# Tuning a nanobody against a DUF86 protein

The target is a DUF86 domain-containing protein from Methanocorpusculaceae: MSPRKDIQVYLLDILTQIEVIESELPAISREEFMKRALYQNAMIRSIEVIGEAAKNIPDTYKAEHPEIMWKQMAGTRDKLIHGYAAIDLVQIWNILQYDIPSLKIDIQKLMSG

The starting nanobody is: EVQLVESGGGLVQPGGSLRLSCAASGFTISDYHMAWFRQAPGKEREFVAESRRDGRTAYGASVVGRFTMSRDDSKNTVYLQMNSLRAEDTAVYYCAARKEPGWGHLWDYWGQGTLVTVSS

In silico complex, binder last:
């Protein structure tokens, strides 16, 4: 698979997880998210997949698109998988509510061009 | 002291238009990413639009094609032009600012909000 095809696969991975978040999140209040481990785990897994895809995209490509939080996305994934960092559920909720919608638009733009 | 002051909210019929303004003081908007969020009664706050420091814009899926965000650096003000309004657009609209892009962090500054009511 060519390097350009690999990038598109990772962008699709990100978009796919955004769409999973969007399908589930509207039915979940902040209170329910803070109480329900099932919702927490599902959303954290999606954030982990997004971060892993971001890690796999070449740095030269990421430098062309500084509007996307590549480092922070990858850094969040690293914190979640190490298991020794306290999971900040408020921070996860804020990603879901305040950052995911903007990310979707940016990823769709990159995939259409 | 930093302030963001929204104005332009009101009552409008479905299909109508409103233009919201957010005047900033205590900082220069050209150095900041600016955004609009909204919160309908009983709902969580929802992303509406972002105008990035570098001039690029992004819109939430529920408003794309109907809303347009803009800046006027000379007036230190951002705007939200809302067209083809629907009952679902009824909410308090908040202006927000941040200097650096975030991932899970609250935006640095928030306005008090302006109420938009779209009634059939």
């Amino acid at each position: 698979m060519s390097p350009r095809k690999d990038i598109q696969v990772y962008l699709l991975d990100i978009l796919t997880q955004i769409e999973v978040i969007e399908s589930e999140l509207p039915a979940i209040s902040r209170e329910e998210f803070m109480k329900r481990a099932l919702y927490q785990n599902a959303m954290i897994r999606s954030i982990e997949v997004i971060g892993e895809a971001a890690k796999n995209i070449p740095d030269t490509y990421k430098a062309e698109h500084p509007e996307i939080m590549w480092k922070q996305m990858a850094g969040t994934r690293d914190k979640l998988i190490h298991g020794y960092a306290a999971i900040d559920l408020v921070q996860i909720w804020n990603i879901l509510q305040y950052d995911i919608p903007s990310l979707k638009i940016d990823i769709q733009k990159l995939m259409s061009g | 002291e930093v302030q963001l002051v929204e104005s332009g909210g009101g009552l409008v019929q479905p299909g109508g238009s409103l233009r919201l303004s957010c005047a900033a003081s205590g900082f220069t908007i050209s150095d900041y990413h600016m955004a609009w969020f909204r919160q309908a009664p009983g709902k969580e706050r929802e992303f509406v639009a972002e105008s990035r420091r570098d001039g690029r814009t992004a819109y939430g899926a529920s408003v794309v094609g109907r809303f347009t965000m803009s800046r006027d650096d000379s007036k230190n003000t951002v705007y939200l032009q809302m067209n083809s309004l629907r009952a679902e657009d009824t909410a308090v609209y908040y202006c927000a600012a941040r200097k650096e892009p975030g991932w899970g962090h609250l935006w640095d500054y928030w306005g008090q909000g302006t109420l938009v009511t779209v009634s059939s």

The site is mostly helical. Target residues Met69, Met73, Ile95, Tyr98, Pro101 and Ile105 offer nonpolar surface, interspersed with polar Ser102 and acidic Glu67, Asp99 and Asp106. The binder meets it with its CDR2 and CDR3 loops and part of its framework. Numbering is sequential along each chain and follows no antibody scheme.

Every structure and every effect on binding here is a computed judgment of the interface, not a measurement. Each candidate is made from the incumbent, the best design so far, and compared with it. Swaps always refer to the binder.

## 1. G104L

Problem: What does G104L, in CDR3, do to the starting design?

Solution: The modelled interaction gets much weaker, and the swap is dropped. The backbone of binder Gly104 hydrogen-bonds to target Asn94 and Asp99, whereas the leucine candidate cannot be placed reliably. With its present neighbours, the loop may struggle to accommodate a side chain here.

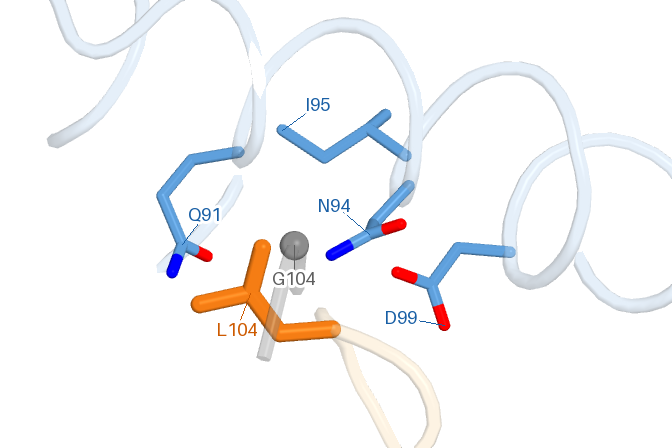
G104L, with the old residue in gray, the new in orange, and target Gln91, Asn94, Ile95 and Asp99 in blue. Throughout, dashed lines are the polar contacts of just the one model drawn; some don't hold up in repeat predictions, and the text doesn't count them.

## 2. H33Y

Problem: How does H33Y, a larger ring in CDR1, fare?

Solution: It weakens the modelled interaction, so the incumbent stays. Neither histidine nor tyrosine keeps steady contact with the target here, leaving the loss unexplained.

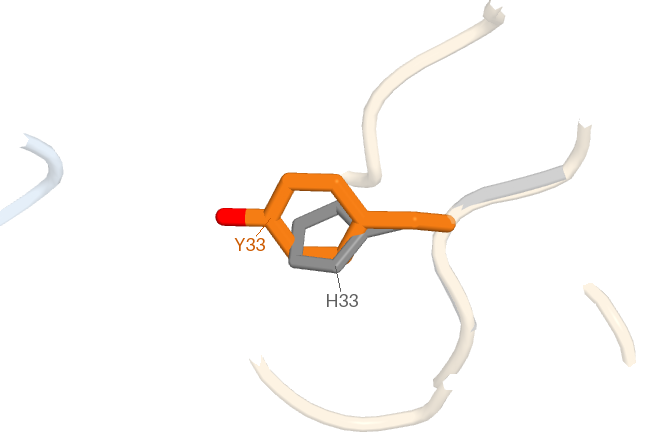
H33Y, with the old binder overlaid on the new pose and no target residue near enough to draw.

## 3. W107F

Problem: What follows when W107F shrinks an aromatic side chain in CDR3?

Solution: The modelled interaction gets weaker, and the candidate is set aside. Neither ring touches the target consistently, so the contacts offer no explanation.

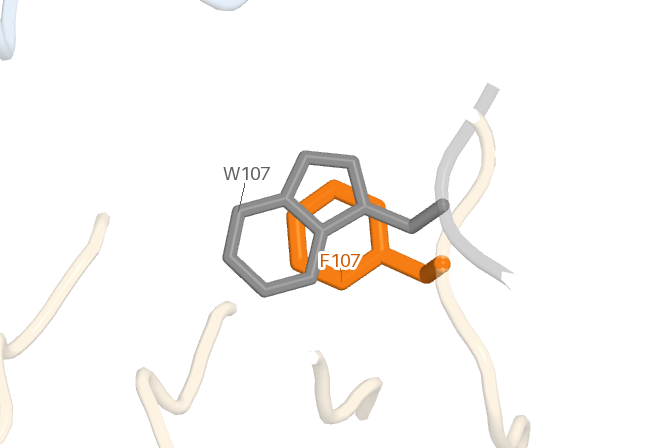
W107F, with no target residue within drawing range.

## 4. G102L

Problem: G102L gives another CDR3 glycine a side chain. What happens?

Solution: A much weaker modelled interaction leaves the incumbent in place. Binder Gly102 only grazes target Met69 and Asp99, yet the candidate has no dependable binding pose. An effect on the shape of this version of the loop is one possibility.

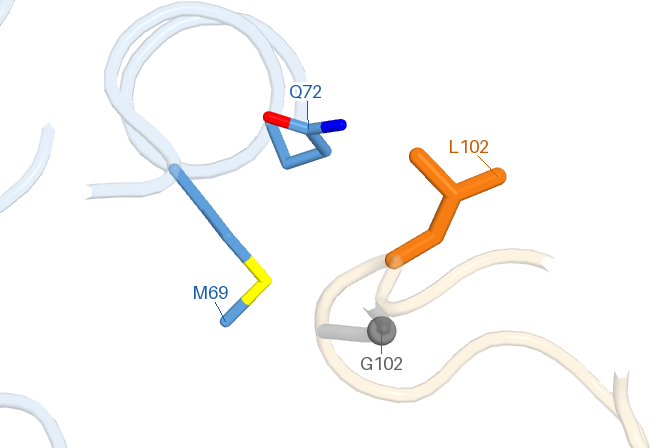
G102L beside target Met69 and Gln72.

## 5. R56G

Problem: What is the effect of R56G in CDR2?

Solution: The modelled interaction weakens sharply, so arginine stays. Binder Arg56 lies against target Glu67 and forms a salt bridge with it. Glycine supplies neither charge nor reach, which may be why the pose becomes uncertain.

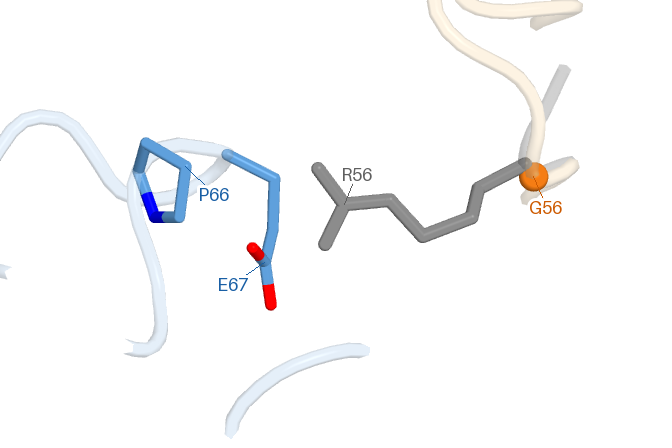
R56G overlaid on the earlier pose, near target Pro66 and Glu67.

## 6. G104A

Problem: How does G104A, adding just a methyl group to CDR3, compare?

Solution: It makes the modelled interaction much weaker and is discarded. No reliable pose remains to show the backbone bonds that binder Gly104 makes to target Asn94 and Asp99. Since alanine and leucine both fail in the starting loop, backbone freedom may matter more than size in this setting.

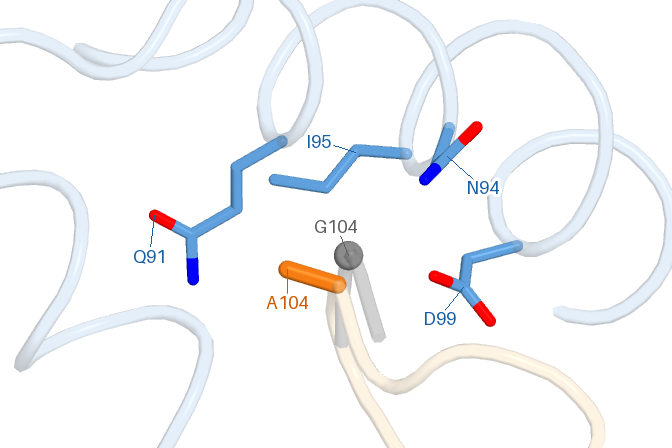
G104A among target Gln91, Asn94, Ile95 and Asp99.

## 7. A58L

Problem: A58L enlarges a nonpolar CDR2 residue. What results?

Solution: The modelled interaction is far weaker, and the starting design remains the incumbent. Binder Ala58 rests against target Ile105, while the leucine candidate finds no convincing placement. The space against this helix may be too shallow for it.

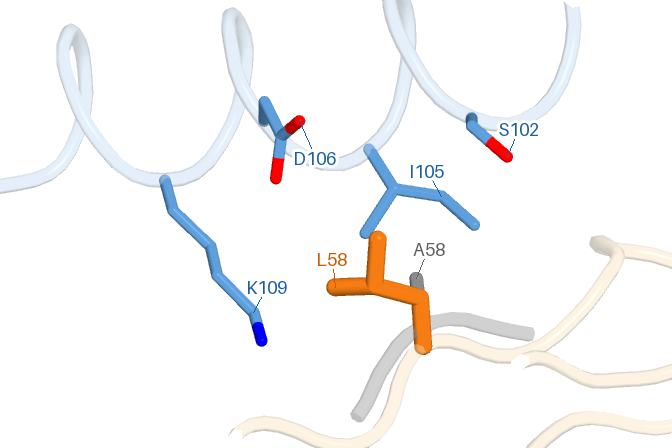
A58L facing target Ser102, Ile105, Asp106 and Lys109.

## 8. R52K+G104L+L106E+W107F

Problem: What does R52K+G104L+L106E+W107F, with one swap in CDR2 and three in CDR3, do?

Solution: The modelled interaction gets stronger, and all four swaps enter the new incumbent.

Binder Arg52 contacts target Glu67, Ser102 and Asp106. The shorter Lys52 leaves Glu67, keeps the Ser102 hydrogen bond and Asp106 salt bridge, and adds a bond to the Ser102 backbone and packing against Ile105. Binder Leu104 keeps the backbone bond to target Asp99, loses that to Asn94, and lays its side chain against Gln91 and Ile95. Binder Phe107 meets target Tyr98, where tryptophan has no steady contact. Binder Leu106 skims target Asn94 and Tyr98, while its replacement, Glu106, holds no lasting contact.

Elsewhere, binder Phe47 gains target Tyr98, and binder Arg56 gains a hydrogen bond to the backbone of target Ile105 and a salt bridge with Asp106. Binder Arg98 loses its salt bridge with target Asp99, and binder Trp103 loses touch with target Leu103.

G104L and W107F are each harmful alone, so their effects appear to depend on context, perhaps through a resettling of the interface. No single swap can take the credit.

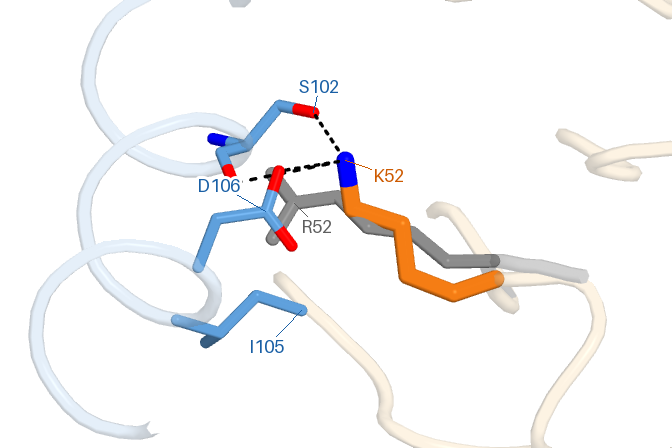
R52K with target Ser102, Ile105 and Asp106, the old binder overlaid on the new pose.

## 9. L104I

Problem: Does L104I, an exchange of isomers in CDR3, change anything?

Solution: Yes, the modelled interaction gets weaker, and leucine is retained. Isoleucine preserves the backbone bond to target Asp99 but loses the packing against Gln91 and Ile95. Branching nearer the backbone probably fits this surface less well.

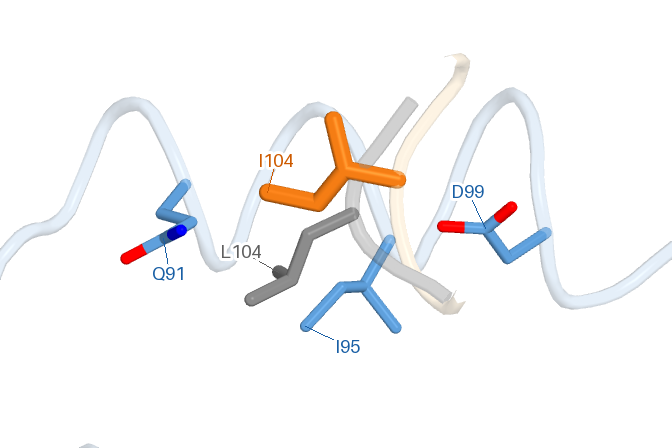
L104I beside target Gln91, Ile95 and Asp99.

## 10. A58S+L104Y+H105Y+F107L

Problem: How does A58S+L104Y+H105Y+F107L, spanning CDR2 and CDR3, fare?

Solution: The modelled interaction becomes much weaker, and nothing is kept. In the incumbent, Ala58 meets target Pro101 and Ile105, Leu104 meets target Gln91 and Ile95, and Phe107 meets target Tyr98, while His105 has no steady partner. The candidate lacks a trustworthy pose, plausibly because three packing positions change together.

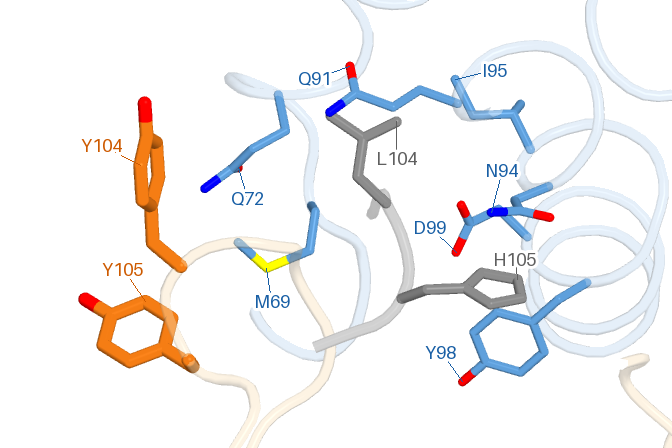
L104Y+H105Y overlaid on the earlier pose, with target residues including Gln91, Ile95, Tyr98 and Asp99.

## 11. R98P

Problem: What happens with R98P, near the start of CDR3?

Solution: It greatly weakens the modelled interaction, and the incumbent stands. Binder Arg98 hydrogen-bonds to target Tyr98 and leans against it. Proline cannot donate that bond and also constrains the backbone, and either effect could explain the uncertain placement.

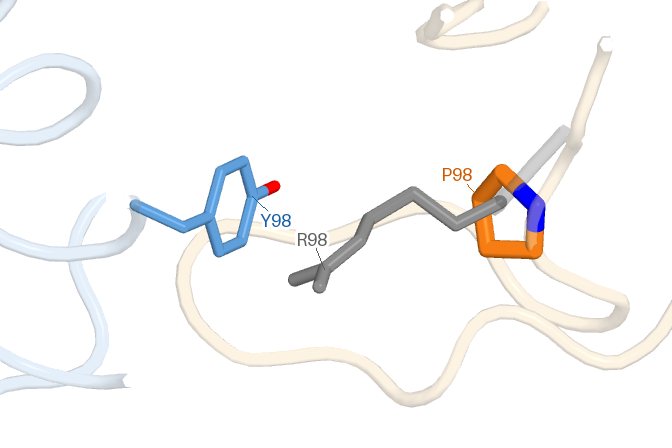
R98P overlaid on the earlier pose, beside target Tyr98.

## 12. D54N+R56Y+A58M+R98A

Problem: What comes of D54N+R56Y+A58M+R98A, three swaps in CDR2 and one in CDR3?

Solution: The result is a far weaker modelled interaction, so all are dropped. Binder Asp54 and Arg56 form salt bridges with target Lys109 and Asp106 respectively, which neutral replacements cannot do. Methionine adds bulk where binder Ala58 meets target Pro101 and Ile105, and R98A removes a side chain bonded to target Tyr98. With no reliable pose, these possible causes cannot be separated.

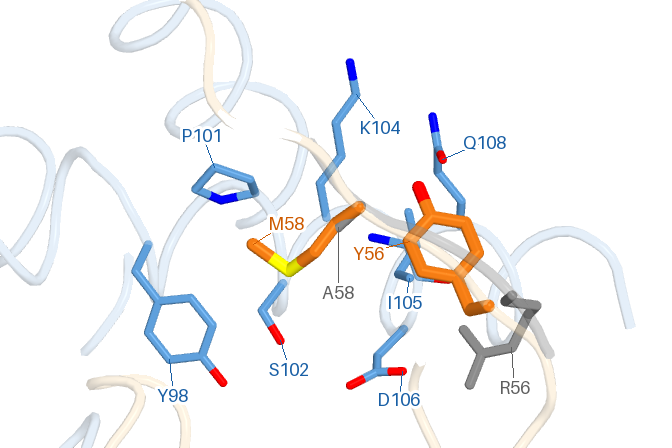
R56Y+A58M overlaid on the earlier pose, with target residues including Pro101, Ser102, Ile105 and Asp106.

## 13. D54G+R56K+Y59F+P101E

Problem: How does D54G+R56K+Y59F+P101E, also across CDR2 and CDR3, compare?

Solution: The modelled interaction weakens greatly, leaving the incumbent unchanged. No clear pose emerges. D54G removes the partner of target Lys109, and Lys56 may not reproduce arginine's bonds to target Ile105 and Asp106. Binder Tyr59 only brushes target Pro101. Binder Pro101 sits against target Glu67 and Met69, where a glutamate might be repelled, but no swap is tested alone.

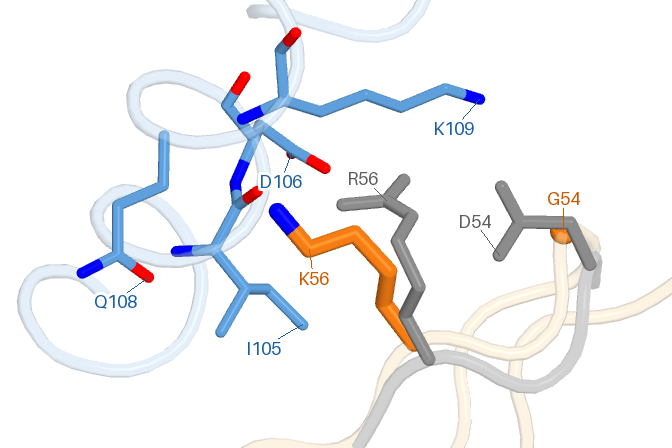
R56K+D54G overlaid on the earlier pose, near target Ile105, Asp106, Gln108 and Lys109.

## 14. H33Y

Problem: What does the CDR1 swap H33Y do in the current incumbent?

Solution: This time the modelled interaction gets stronger, and Tyr33 is carried forward. Histidine has no steady contact, whereas tyrosine just reaches target Glu67. Meanwhile, binder Arg98 stops packing against target Tyr98. These changes hardly explain the gain, but the contrast with candidate 2 shows that a swap's predicted effect can reverse with its background.

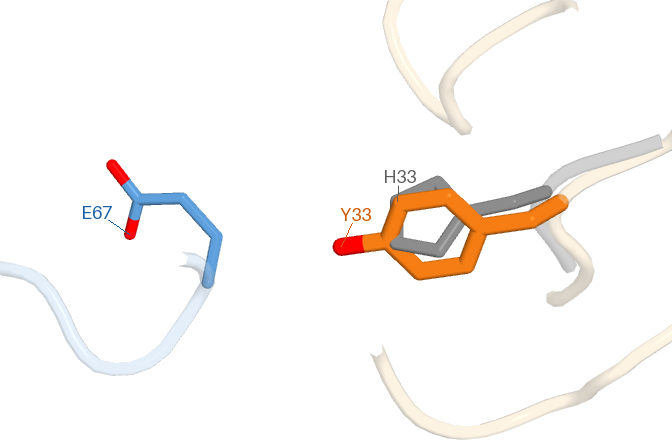
H33Y near target Glu67.

## 15. K52R+Y59Q+P101D+L104V

Problem: What is the effect of K52R+Y59Q+P101D+L104V, split between CDR2 and CDR3?

Solution: The modelled interaction is much weaker, and the candidate is rejected. Its pose is uncertain, so only the old contacts offer clues. Binder Lys52 engages target Ser102, Ile105 and Asp106, while binder Tyr59 lightly touches target Pro101. Valine may be too short to replace leucine against target Gln91 and Ile95, and P101D may put an acid beside target Glu67. Any of the swaps could contribute.

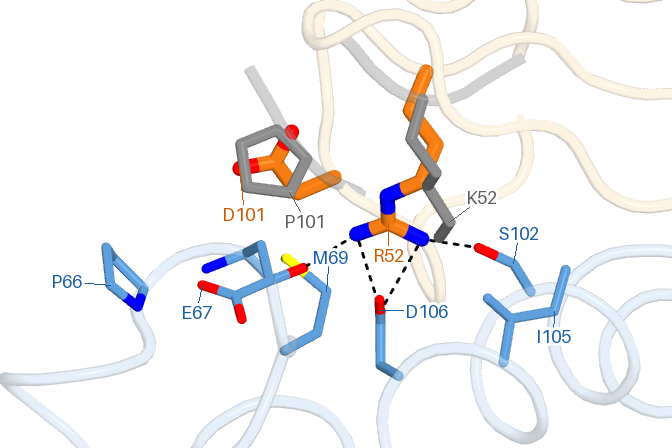
K52R+P101D with target Pro66, Glu67, Met69, Ser102, Ile105 and Asp106.

## 16. E100K+G102L+H105G

Problem: How does E100K+G102L+H105G, entirely within CDR3, fare?

Solution: It strengthens the modelled interaction and becomes the incumbent. Neither residue at binder position 100 holds a target contact, Leu102 grazes target Met69 and Asp99 just as glycine does, and Gly105 gives up the packing that His105 by now makes against target Tyr98.

The contacts do not account for the gain. Lysine may suit the acidic site from a distance, and the new glycine may help the loop accept Leu102, which fails alone in the starting design. Neither idea is tested separately.

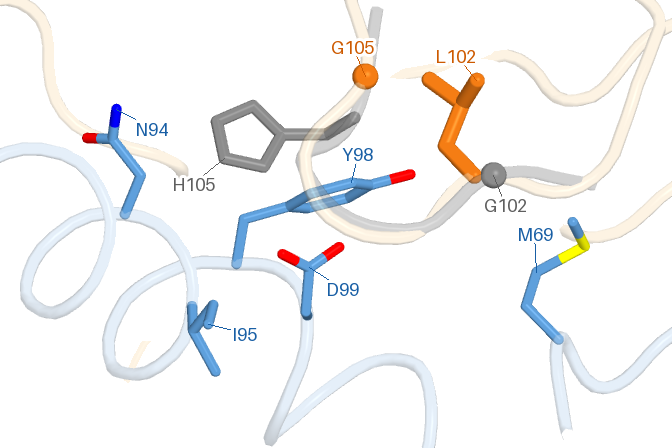
G102L+H105G with target Met69, Asn94, Ile95, Tyr98 and Asp99.

## 17. Y33V+R56W+Y59P

Problem: What follows from Y33V+R56W+Y59P, in CDR1 and CDR2?

Solution: The modelled interaction gets far weaker, and the incumbent holds. Binder Tyr33 and Tyr59 only skim target Glu67 and Pro101 respectively, but binder Arg56 bonds to target Ile105 and Asp106 and lies along Lys109 despite their like charges. Losing those bonds, or straining the backbone with proline, could explain why no dependable pose appears.

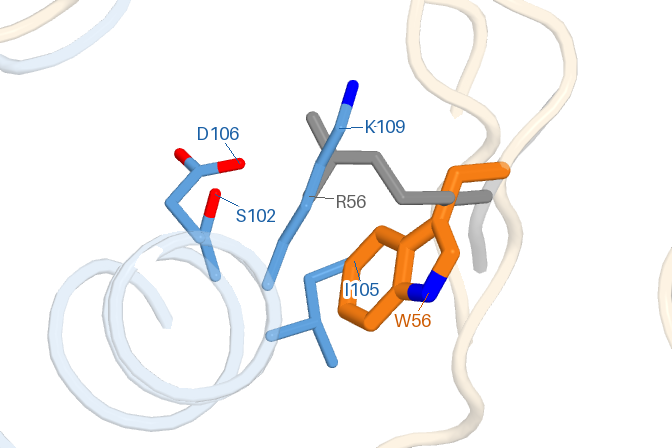
R56W overlaid on the earlier pose, near target Ser102, Ile105, Asp106 and Lys109.

## The resulting design

Candidate 16 is the best overall, with a much stronger modelled interaction than the start. It carries H33Y+R52K+E100K+G102L+G104L+H105G+L106E+W107F.

Its sequence is: EVQLVESGGGLVQPGGSLRLSCAASGFTISDYYMAWFRQAPGKEREFVAESKRDGRTAYGASVVGRFTMSRDDSKNTVYLQMNSLRAEDTAVYYCAARKKPLWLGEFDYWGQGTLVTVSS

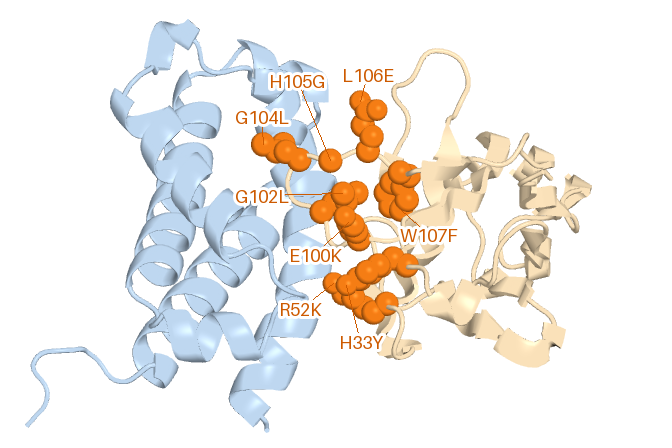
The final complex, with the target in pale blue, the binder in pale orange and side chains that differ from the start as orange spheres.

## What this target wants

The predictions favor nonpolar packing from CDR3. Binder Trp103, never swapped, lies against target Met69, Gln72, Met73, Ile95, Asp99 and Leu103 and hydrogen-bonds to Thr76. Binder Leu104 covers target Gln91 and Ile95 better than isoleucine does. Target Tyr98 is met by the rings of binder Phe47 and Phe107 and by hydrogen bonds from binder Glu50 and Arg98.

In CDR2, they favor complementary polar groups: binder Glu50 and Lys52 at target Ser102, binder Lys52 and Arg56 at target Asp106, and binder Asp54 at target Lys109. A small alanine at binder position 58 suits target Pro101 and Ile105.

They disfavor replacing binder Arg56, adding bulk at position 58 and putting proline at 98. Acids at binder position 101 also look unfavorable, though they appear only alongside other swaps. Binder Tyr33, Leu102, Leu104 and Phe107 are favored only in company, since each alone weakens the starting design's modelled interaction.